# Side-chain replacements in a minibinder against a Lysobacter protein

The starting design is a 64-residue, three-helix minibinder that lies against a mostly helical surface of a putative peptidoglycan-binding domain-containing protein from Lysobacter.

Starting design: QEEFSADAIGDAFLELFKFLAGNEELYKSLSREKRSLIFEIAYRYGRREISEEEFERLIRKVLQ

Target: MKREQAEVIYLKRYWEPKGFCAIENLRTALMIYDWTITSGKAVREVQIVLAEEFSKNVPINNSMGKRTIDAINSVEDQGLLVQRIAVARKRYYTALTVDKDGRPNAKVKFLKGWHNRVDDCLRVSP

This is the structural model for those sequences.
Amino acid sequence: MKREQAEVIYLKRYWEPKGFCAIENLRTALMIYDWTITSGKAVREVQIVLAEEFSKNVPINNSMGKRTIDAINSVEDQGLLVQRIAVARKRYYTALTVDKDGRPNAKVKFLKGWHNRVDDCLRVSP
Amino acid sequence: QEEFSADAIGDAFLELFKFLAGNEELYKSLSREKRSLIFEIAYRYGRREISEEEFERLIRKVLQ
């Protein structure tokens, strides 16, 4: 294997997005990927949306595998899918700001910024 | 230098997708290899391994 080819393979191993290149809709790919880089359970939450709101037969395993990618791409209304994922993402952030007793924790100060980030992802369009 | 933040990587990808705004059909037509290349370029930019000028140049080169 030539050095140049080895360097490309080496770089891809350390960074390659796990299956996100296979998501056909640009805004859907952005919304999910942006969530996964800061939240370890983001894929699980997306799988729940697909299963519960779009009736997709998808494993709830927090892995961006072929079944999950196929489920994502199979949704006819990708705009609605992005909206429902955004709702789930905002709900996820809100849940991080409360303790077991329902009282606000110190993370509440980040909530507005987190919601603004979700809206930024939604506004990426032609 | 050797550290990165998830926010910086996320920002680079948001910039990539804003740059691609209005090009959804072009994005859909890209091979998996070309998609992987533009994501790699955004990742390197988010790690501050390349400049914004180089990021834009490389993205345009892949998309031509």

On the binder's first helix, Ile9, Phe13, Leu14, Phe17 and Leu20 cover a strip that includes target Ile37, Tyr33, Leu30 and Leu26, while Gly10 and Asp11 engage target Arg117. The second helix sits by target Leu26 and Arg27, and the third runs past target Ala22, Cys21, Trp15 and Leu11. All structures and binding outcomes here are computer predictions, not measurements.

## S36M

What does S36M, on the third helix, do to binding? It is expected to enhance affinity. The serine only grazes target Lys12, Glu16 and Cys21, whereas methionine settles against Cys21. Elsewhere, binder Lys18 gains contact with target Val124, and binder Arg35 loses its salt bridge to target Glu24. The added nonpolar packing plausibly outweighs that loss, and this variant becomes the incumbent, the design that further replacements build on.

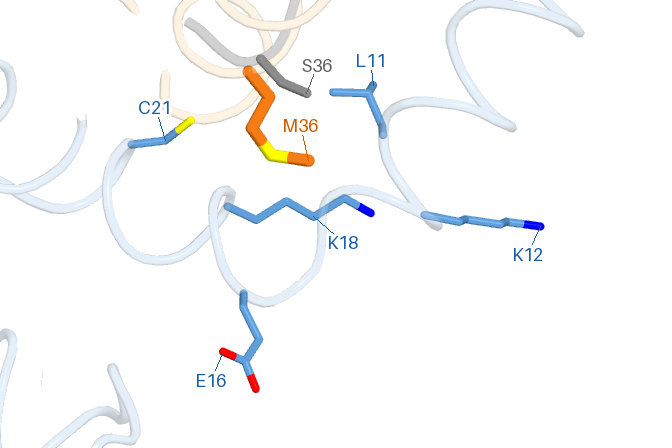
S36M, with the old side chain gray, the new one orange, and target residues including Lys12, Glu16 and Cys21 blue. Dashes in these pictures mark polar contacts in a single prediction; the description keeps to bonds found in a majority of the models.

## R32M/Y43F

How does the same helix take R32M/Y43F? Enhanced affinity is expected, and both replacements carry forward. Binder Arg32 and Tyr43 had only brushed the target. Now Met32 rests on target Cys21 and Ala22, and Phe43 on target Leu11 and Trp15. The pose shifts, and the salt bridge from binder Glu24 to target Arg27 is among the losses. Less polar side chains seem to suit this face, though neither earns the credit alone.

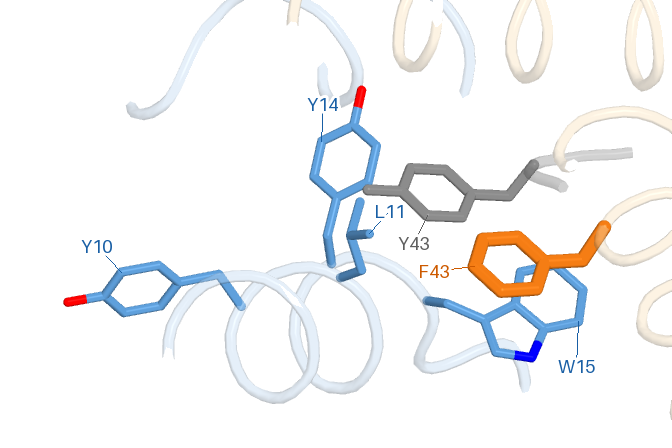
Y43F beside target Tyr10, Leu11, Tyr14 and Trp15.

## D11N/L14I/R35Y

What follows from D11N/L14I/R35Y, spanning the first and third helices? A large reduction in affinity is expected, so the incumbent stays. Asn11 lacks the charge that paired with target Arg117, and Tyr35 gives up arginine's links to target Cys21 and Glu24 for Leu30 and Asp34. Ile14 leaves target Leu30 and Arg117, making a backbone hydrogen bond to Tyr33. The binder adopts a different pose, perhaps because several anchors vanish together.

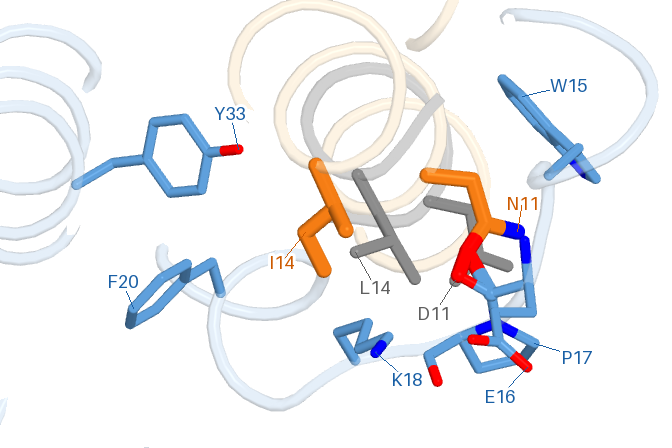
L14I and D11N, with the old binder laid onto the new pose, near target Trp15, Phe20 and Tyr33.

## F17M/L20H

Where does F17M/L20H, on the first helix, take the design? It is expected to reduce affinity sharply and is dropped. In the incumbent, Phe17 covers target Leu26, Ala29 and Leu30, and Leu20 also leans on Leu26. A flexible methionine and a more polar histidine may serve this hydrophobic patch poorly, but the variant cannot be placed reliably, so its contacts are unknown.

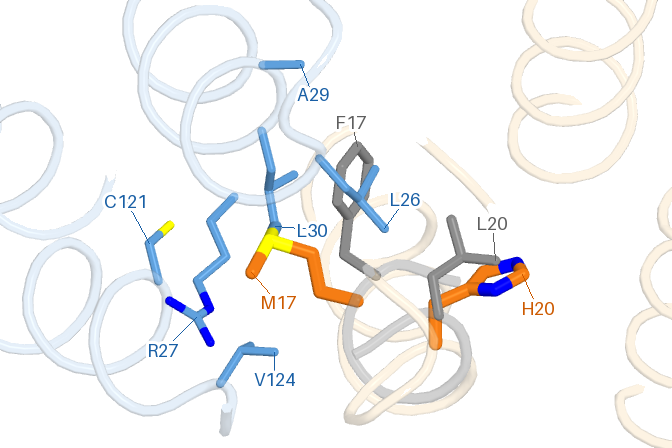
F17M/L20H with target Leu26, Ala29 and Leu30.

## A21L/G22R

What about A21L/G22R, at the end of that helix? The pair is expected to enhance affinity and joins the incumbent. Binder Ala21 touched target Ser125, while Gly22 had no lasting partner. Leu21 now spans target Leu26, Arg27, Val124 and Pro126, and Arg22 also lies against Pro126. Binder Leu14 picks up target Val124 as well. Together, the longer side chains probably help by covering the target's terminal loop.

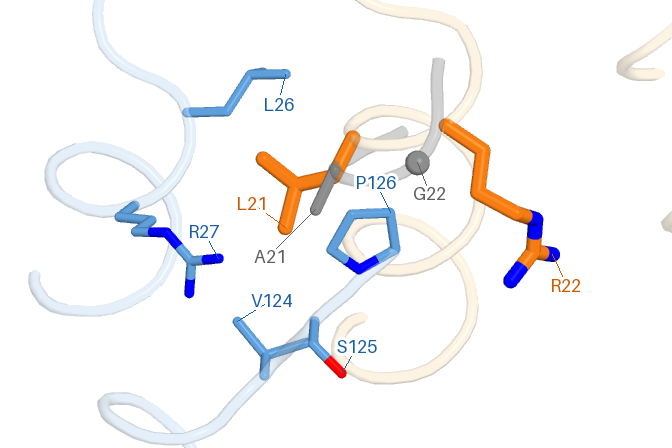
A21L/G22R among target Leu26, Arg27, Val124, Ser125 and Pro126.

## F13T

How does F13T, midway along the first helix, compare? It is expected to reduce affinity, and phenylalanine stays. The ring reaches both Trp15 and Tyr33 of the target, but threonine keeps only Tyr33. As the pose shifts, some contacts form while others go, including that of binder Phe17 with target Leu26. A small polar side chain apparently cannot fill the ring's place beside these aromatic residues.

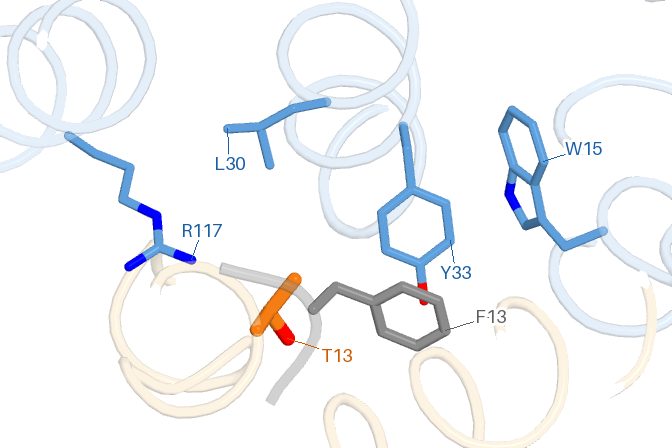
F13T with target Trp15, Leu30, Tyr33 and Arg117.

## L14N/E40V

What comes of L14N/E40V, which makes the first helix more polar and the third less so? Affinity is expected to fall steeply, and neither replacement is kept. In a shifted pose, Asn14 hydrogen-bonds to target Arg117 and still meets Val124, but loses leucine's contact with Leu30. Val40 reaches target Leu11, where glutamate had only skimmed Trp15. Placing an amide in a hydrophobic spot is the likelier cost, though the pair cannot establish that.

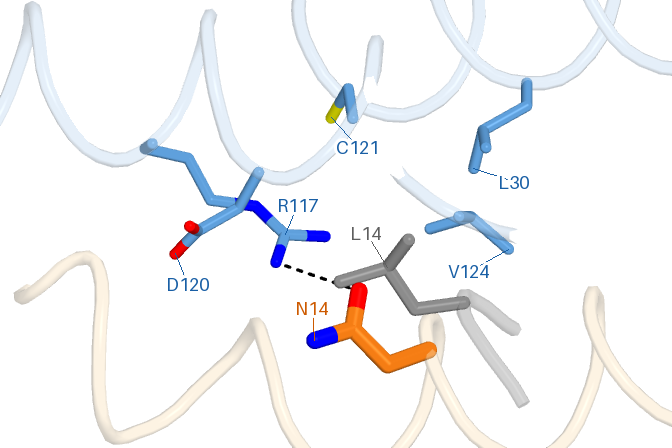
L14N near target Leu30, Arg117 and Val124.

## A6I/L20Y/R47V

Which way does the widely spaced set A6I/L20Y/R47V move things? Expected affinity is about unchanged, so the incumbent holds. Ile6 firms up alanine's faint contact with target Ile37, Tyr20 sits on target Leu26 as leucine did, and Val47 drops arginine's marginal touch on target Tyr10. The pose shifts, and these replacements may either matter little or offset one another.

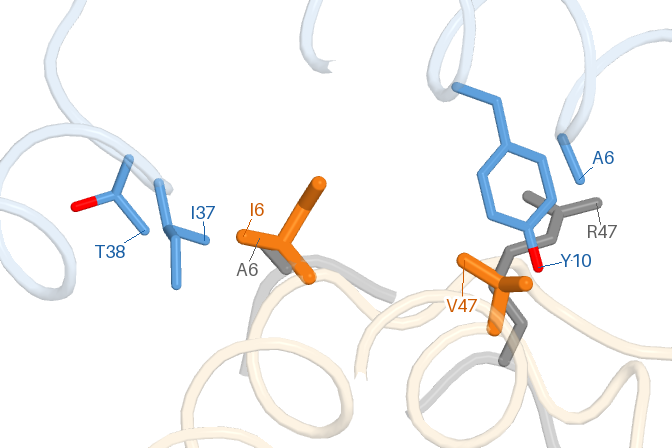
A6I and R47V with target Ala6, Tyr10, Ile37 and Thr38.

## R22Y/F39V

What happens with R22Y/F39V, adding a ring to the first helix and taking one from the third? It is expected to reduce affinity greatly and is set aside. Tyr22 retains arginine's contact with target Pro126, and Val39 keeps target Cys21 while adding Phe20, so local contacts do not explain the drop. The shifted pose may, since binder Phe17, Leu21 and Met32 lose target Ala29, Arg27 and Ala22, respectively.

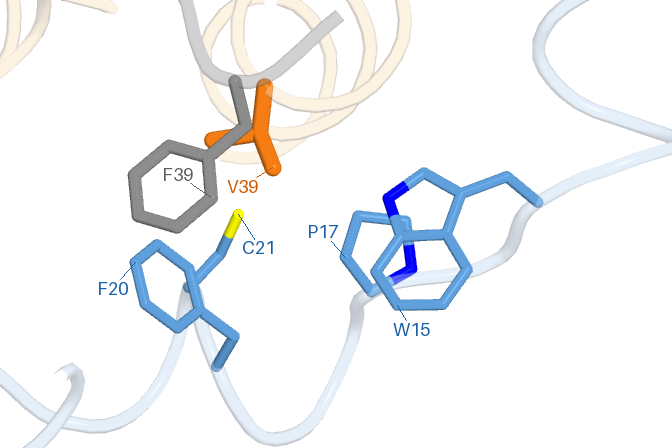
F39V beside target Trp15, Pro17, Phe20 and Cys21.

## K28A/F43L

How do the second and third helices respond to the smaller residues of K28A/F43L? Affinity is expected to stay roughly level, and the incumbent remains. Ala28 loses lysine's hydrogen bond to the backbone of target Glu24. Leu43 keeps target Trp15 but not the ring's contacts with Leu11 and Tyr14. Those interactions appear dispensable here, a reminder that a visible contact need not contribute much.

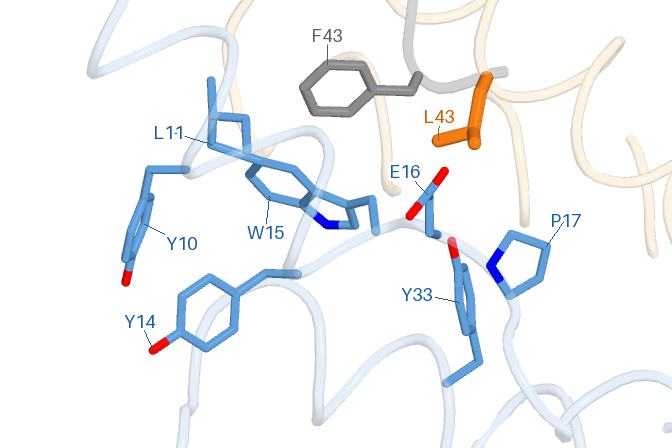
F43L with target Leu11, Tyr14 and Trp15.

## G10W/K18V

What is the effect of G10W/K18V on the first helix? Much reduced affinity is expected, and the variant is discarded. Trp10 keeps glycine's backbone hydrogen bond to target Arg117, adds one to the backbone of Asp34, and presses against Ile37, Thr38 and Arg117. Val18 scarcely reaches target Val124, on which lysine rested. Crowding at binder position 10 or lost reach at 18 could be responsible, despite the new contacts.

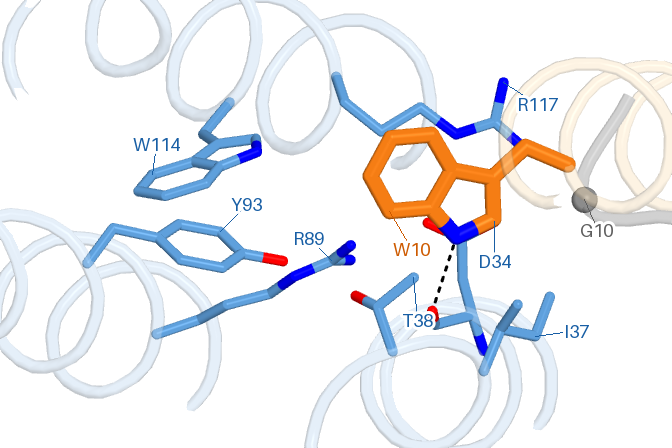
G10W among target Asp34, Ile37, Thr38 and Arg117.

## E40F

And E40F, exchanging a charge for a ring on the third helix? Little change in affinity is expected, so glutamate stays. Phenylalanine lies against target Glu7 and Leu11, whereas glutamate hardly met Trp15. This may be a rim of the interface, where extra packing brings little return.

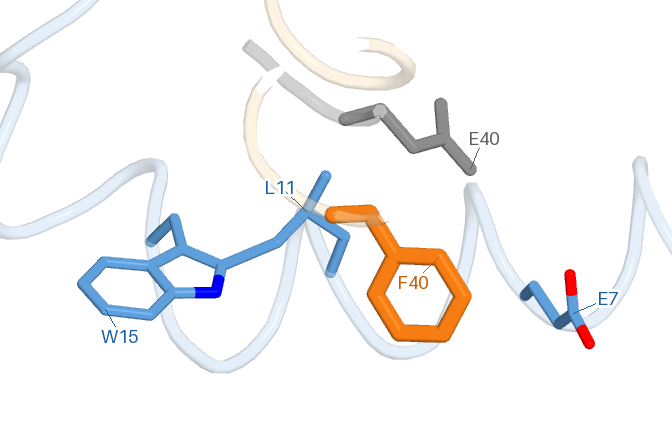
E40F beside target Glu7, Leu11 and Trp15.

## L21Y/E49F

What does L21Y/E49F bring, with rings on the first helix and in a loop? It is expected to reduce affinity markedly, leaving the incumbent in place. Tyr21 meets target Ser125 and Pro126 but abandons leucine's contacts with Leu26, Arg27 and Val124, and binder Arg22 loses target Pro126. Phe49 finds target Glu7, where glutamate had no regular partner. Tyrosine may fit poorly between the target's helix and terminal loop, although its effect is not isolated.

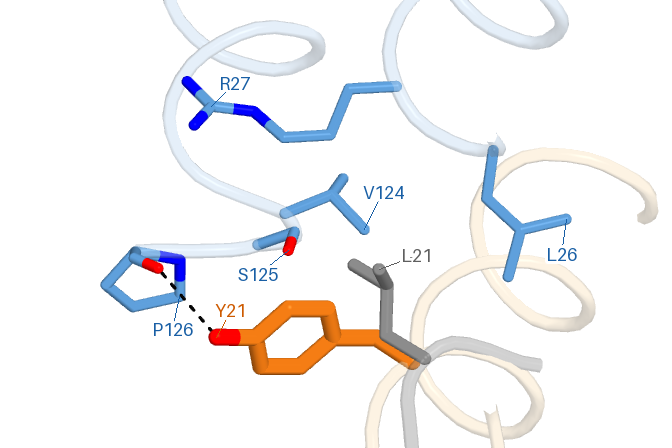
L21Y with target Leu26, Arg27, Val124, Ser125 and Pro126.

## F17Y/K28E

How does F17Y/K28E, on the first and second helices, fare? A severe reduction in affinity is expected, and neither replacement survives. The pose shifts, with Tyr17 holding target Leu30 but losing Leu26 and Ala29. Glu28 lacks lysine's hydrogen bond to the backbone of target Glu24. Because K28A/F43L shed that bond without evident cost, suspicion falls on the hydroxyl entering a nonpolar patch, though the charge reversal could contribute.

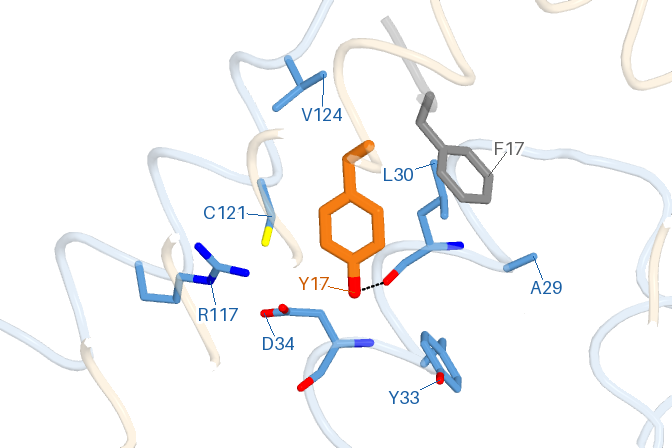
F17Y near target Ala29, Leu30 and Tyr33.

## A6P/D7E/F39Y

What results from A6P/D7E/F39Y, on the first and third helices? This variant is expected to enhance affinity and becomes the incumbent. Pro6, like alanine, only grazes target Ile37 and Thr38, and binder Glu7, like aspartate, has no stable contact. Tyr39 extends phenylalanine's packing from target Cys21 to Trp15 and Phe20 as well, while binder Leu14 trades target Val124 for Cys21. The broader aromatic contact is a plausible cause, but the gain belongs to all three replacements together.

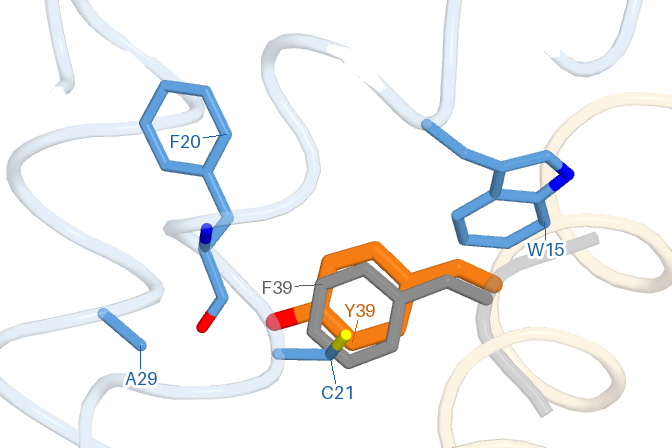
F39Y among target Trp15, Phe20, Cys21 and Ala29.

## F13T/E33D

What does F13T/E33D do on this background? It is expected to reduce affinity substantially and is not adopted. Thr13 touches target Tyr33, as phenylalanine did, and neither acid at position 33 of the binder's third helix steadily engages the target. The pose shifts, bringing binder Ser5 and Pro6 onto target Phe110 and Trp114. Local contacts explain little, but the earlier F13T result suggests that the ring helps seat the helix.

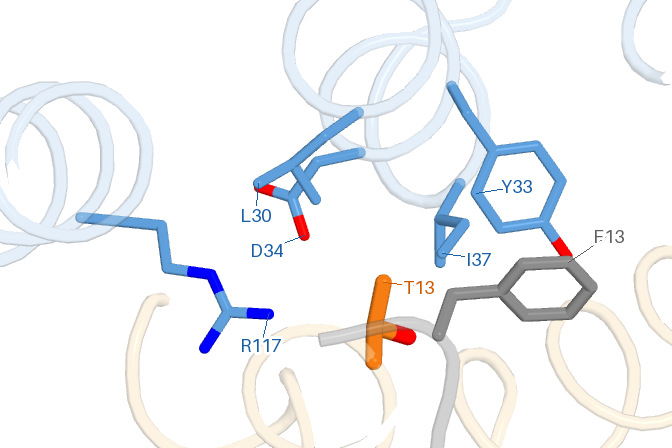
F13T beside target Leu30, Tyr33, Ile37 and Arg117.

## What this target wants from a binder

The best design overall carries A6P/D7E/A21L/G22R/R32M/S36M/F39Y/Y43F. Its interface is confidently modelled, and its expected affinity is greatly enhanced over the start.

Final design: QEEFSPEAIGDAFLELFKFLLRNEELYKSLSMEKRMLIYEIAFRYGRREISEEEFERLIRKVLQ

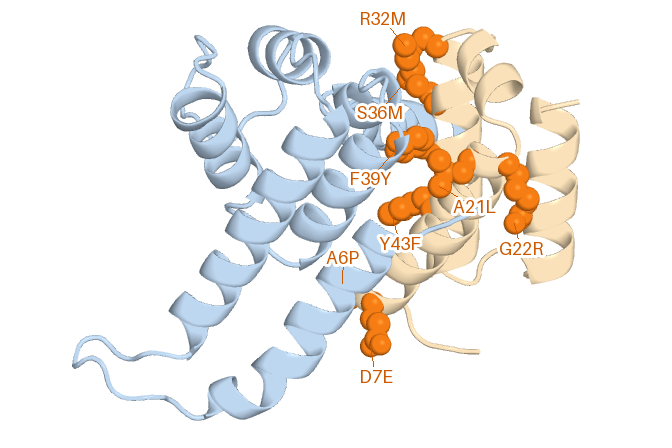
The final complex, with the target pale blue, the binder pale orange, and side chains that differ from the start as orange spheres.

Along the binder's first helix, the predictions favor a hydrophobic ridge: Phe13 on target Tyr33, Leu14 and Phe17 around target Leu30, and Leu21 between target Leu26 and the terminal loop, with Lys18 and Arg22 alongside. On the third helix, they favor methionines at 32 and 36 and an aromatic residue at 39, tyrosine in the best design, against target Trp15, Phe20 and Cys21. They also favor keeping binder Gly10 small, and binder Asp11 and Arg35 charged to pair with target Arg117 and Glu24, respectively.

Most of these preferences are inferred from combined replacements. With that caution, the predictions argue against shrinking binder positions 13 or 39, adding polarity at 14 or 17, and placing bulky rings at 10 or 21. Binder positions 6, 40, 43 and 47 appear more forgiving.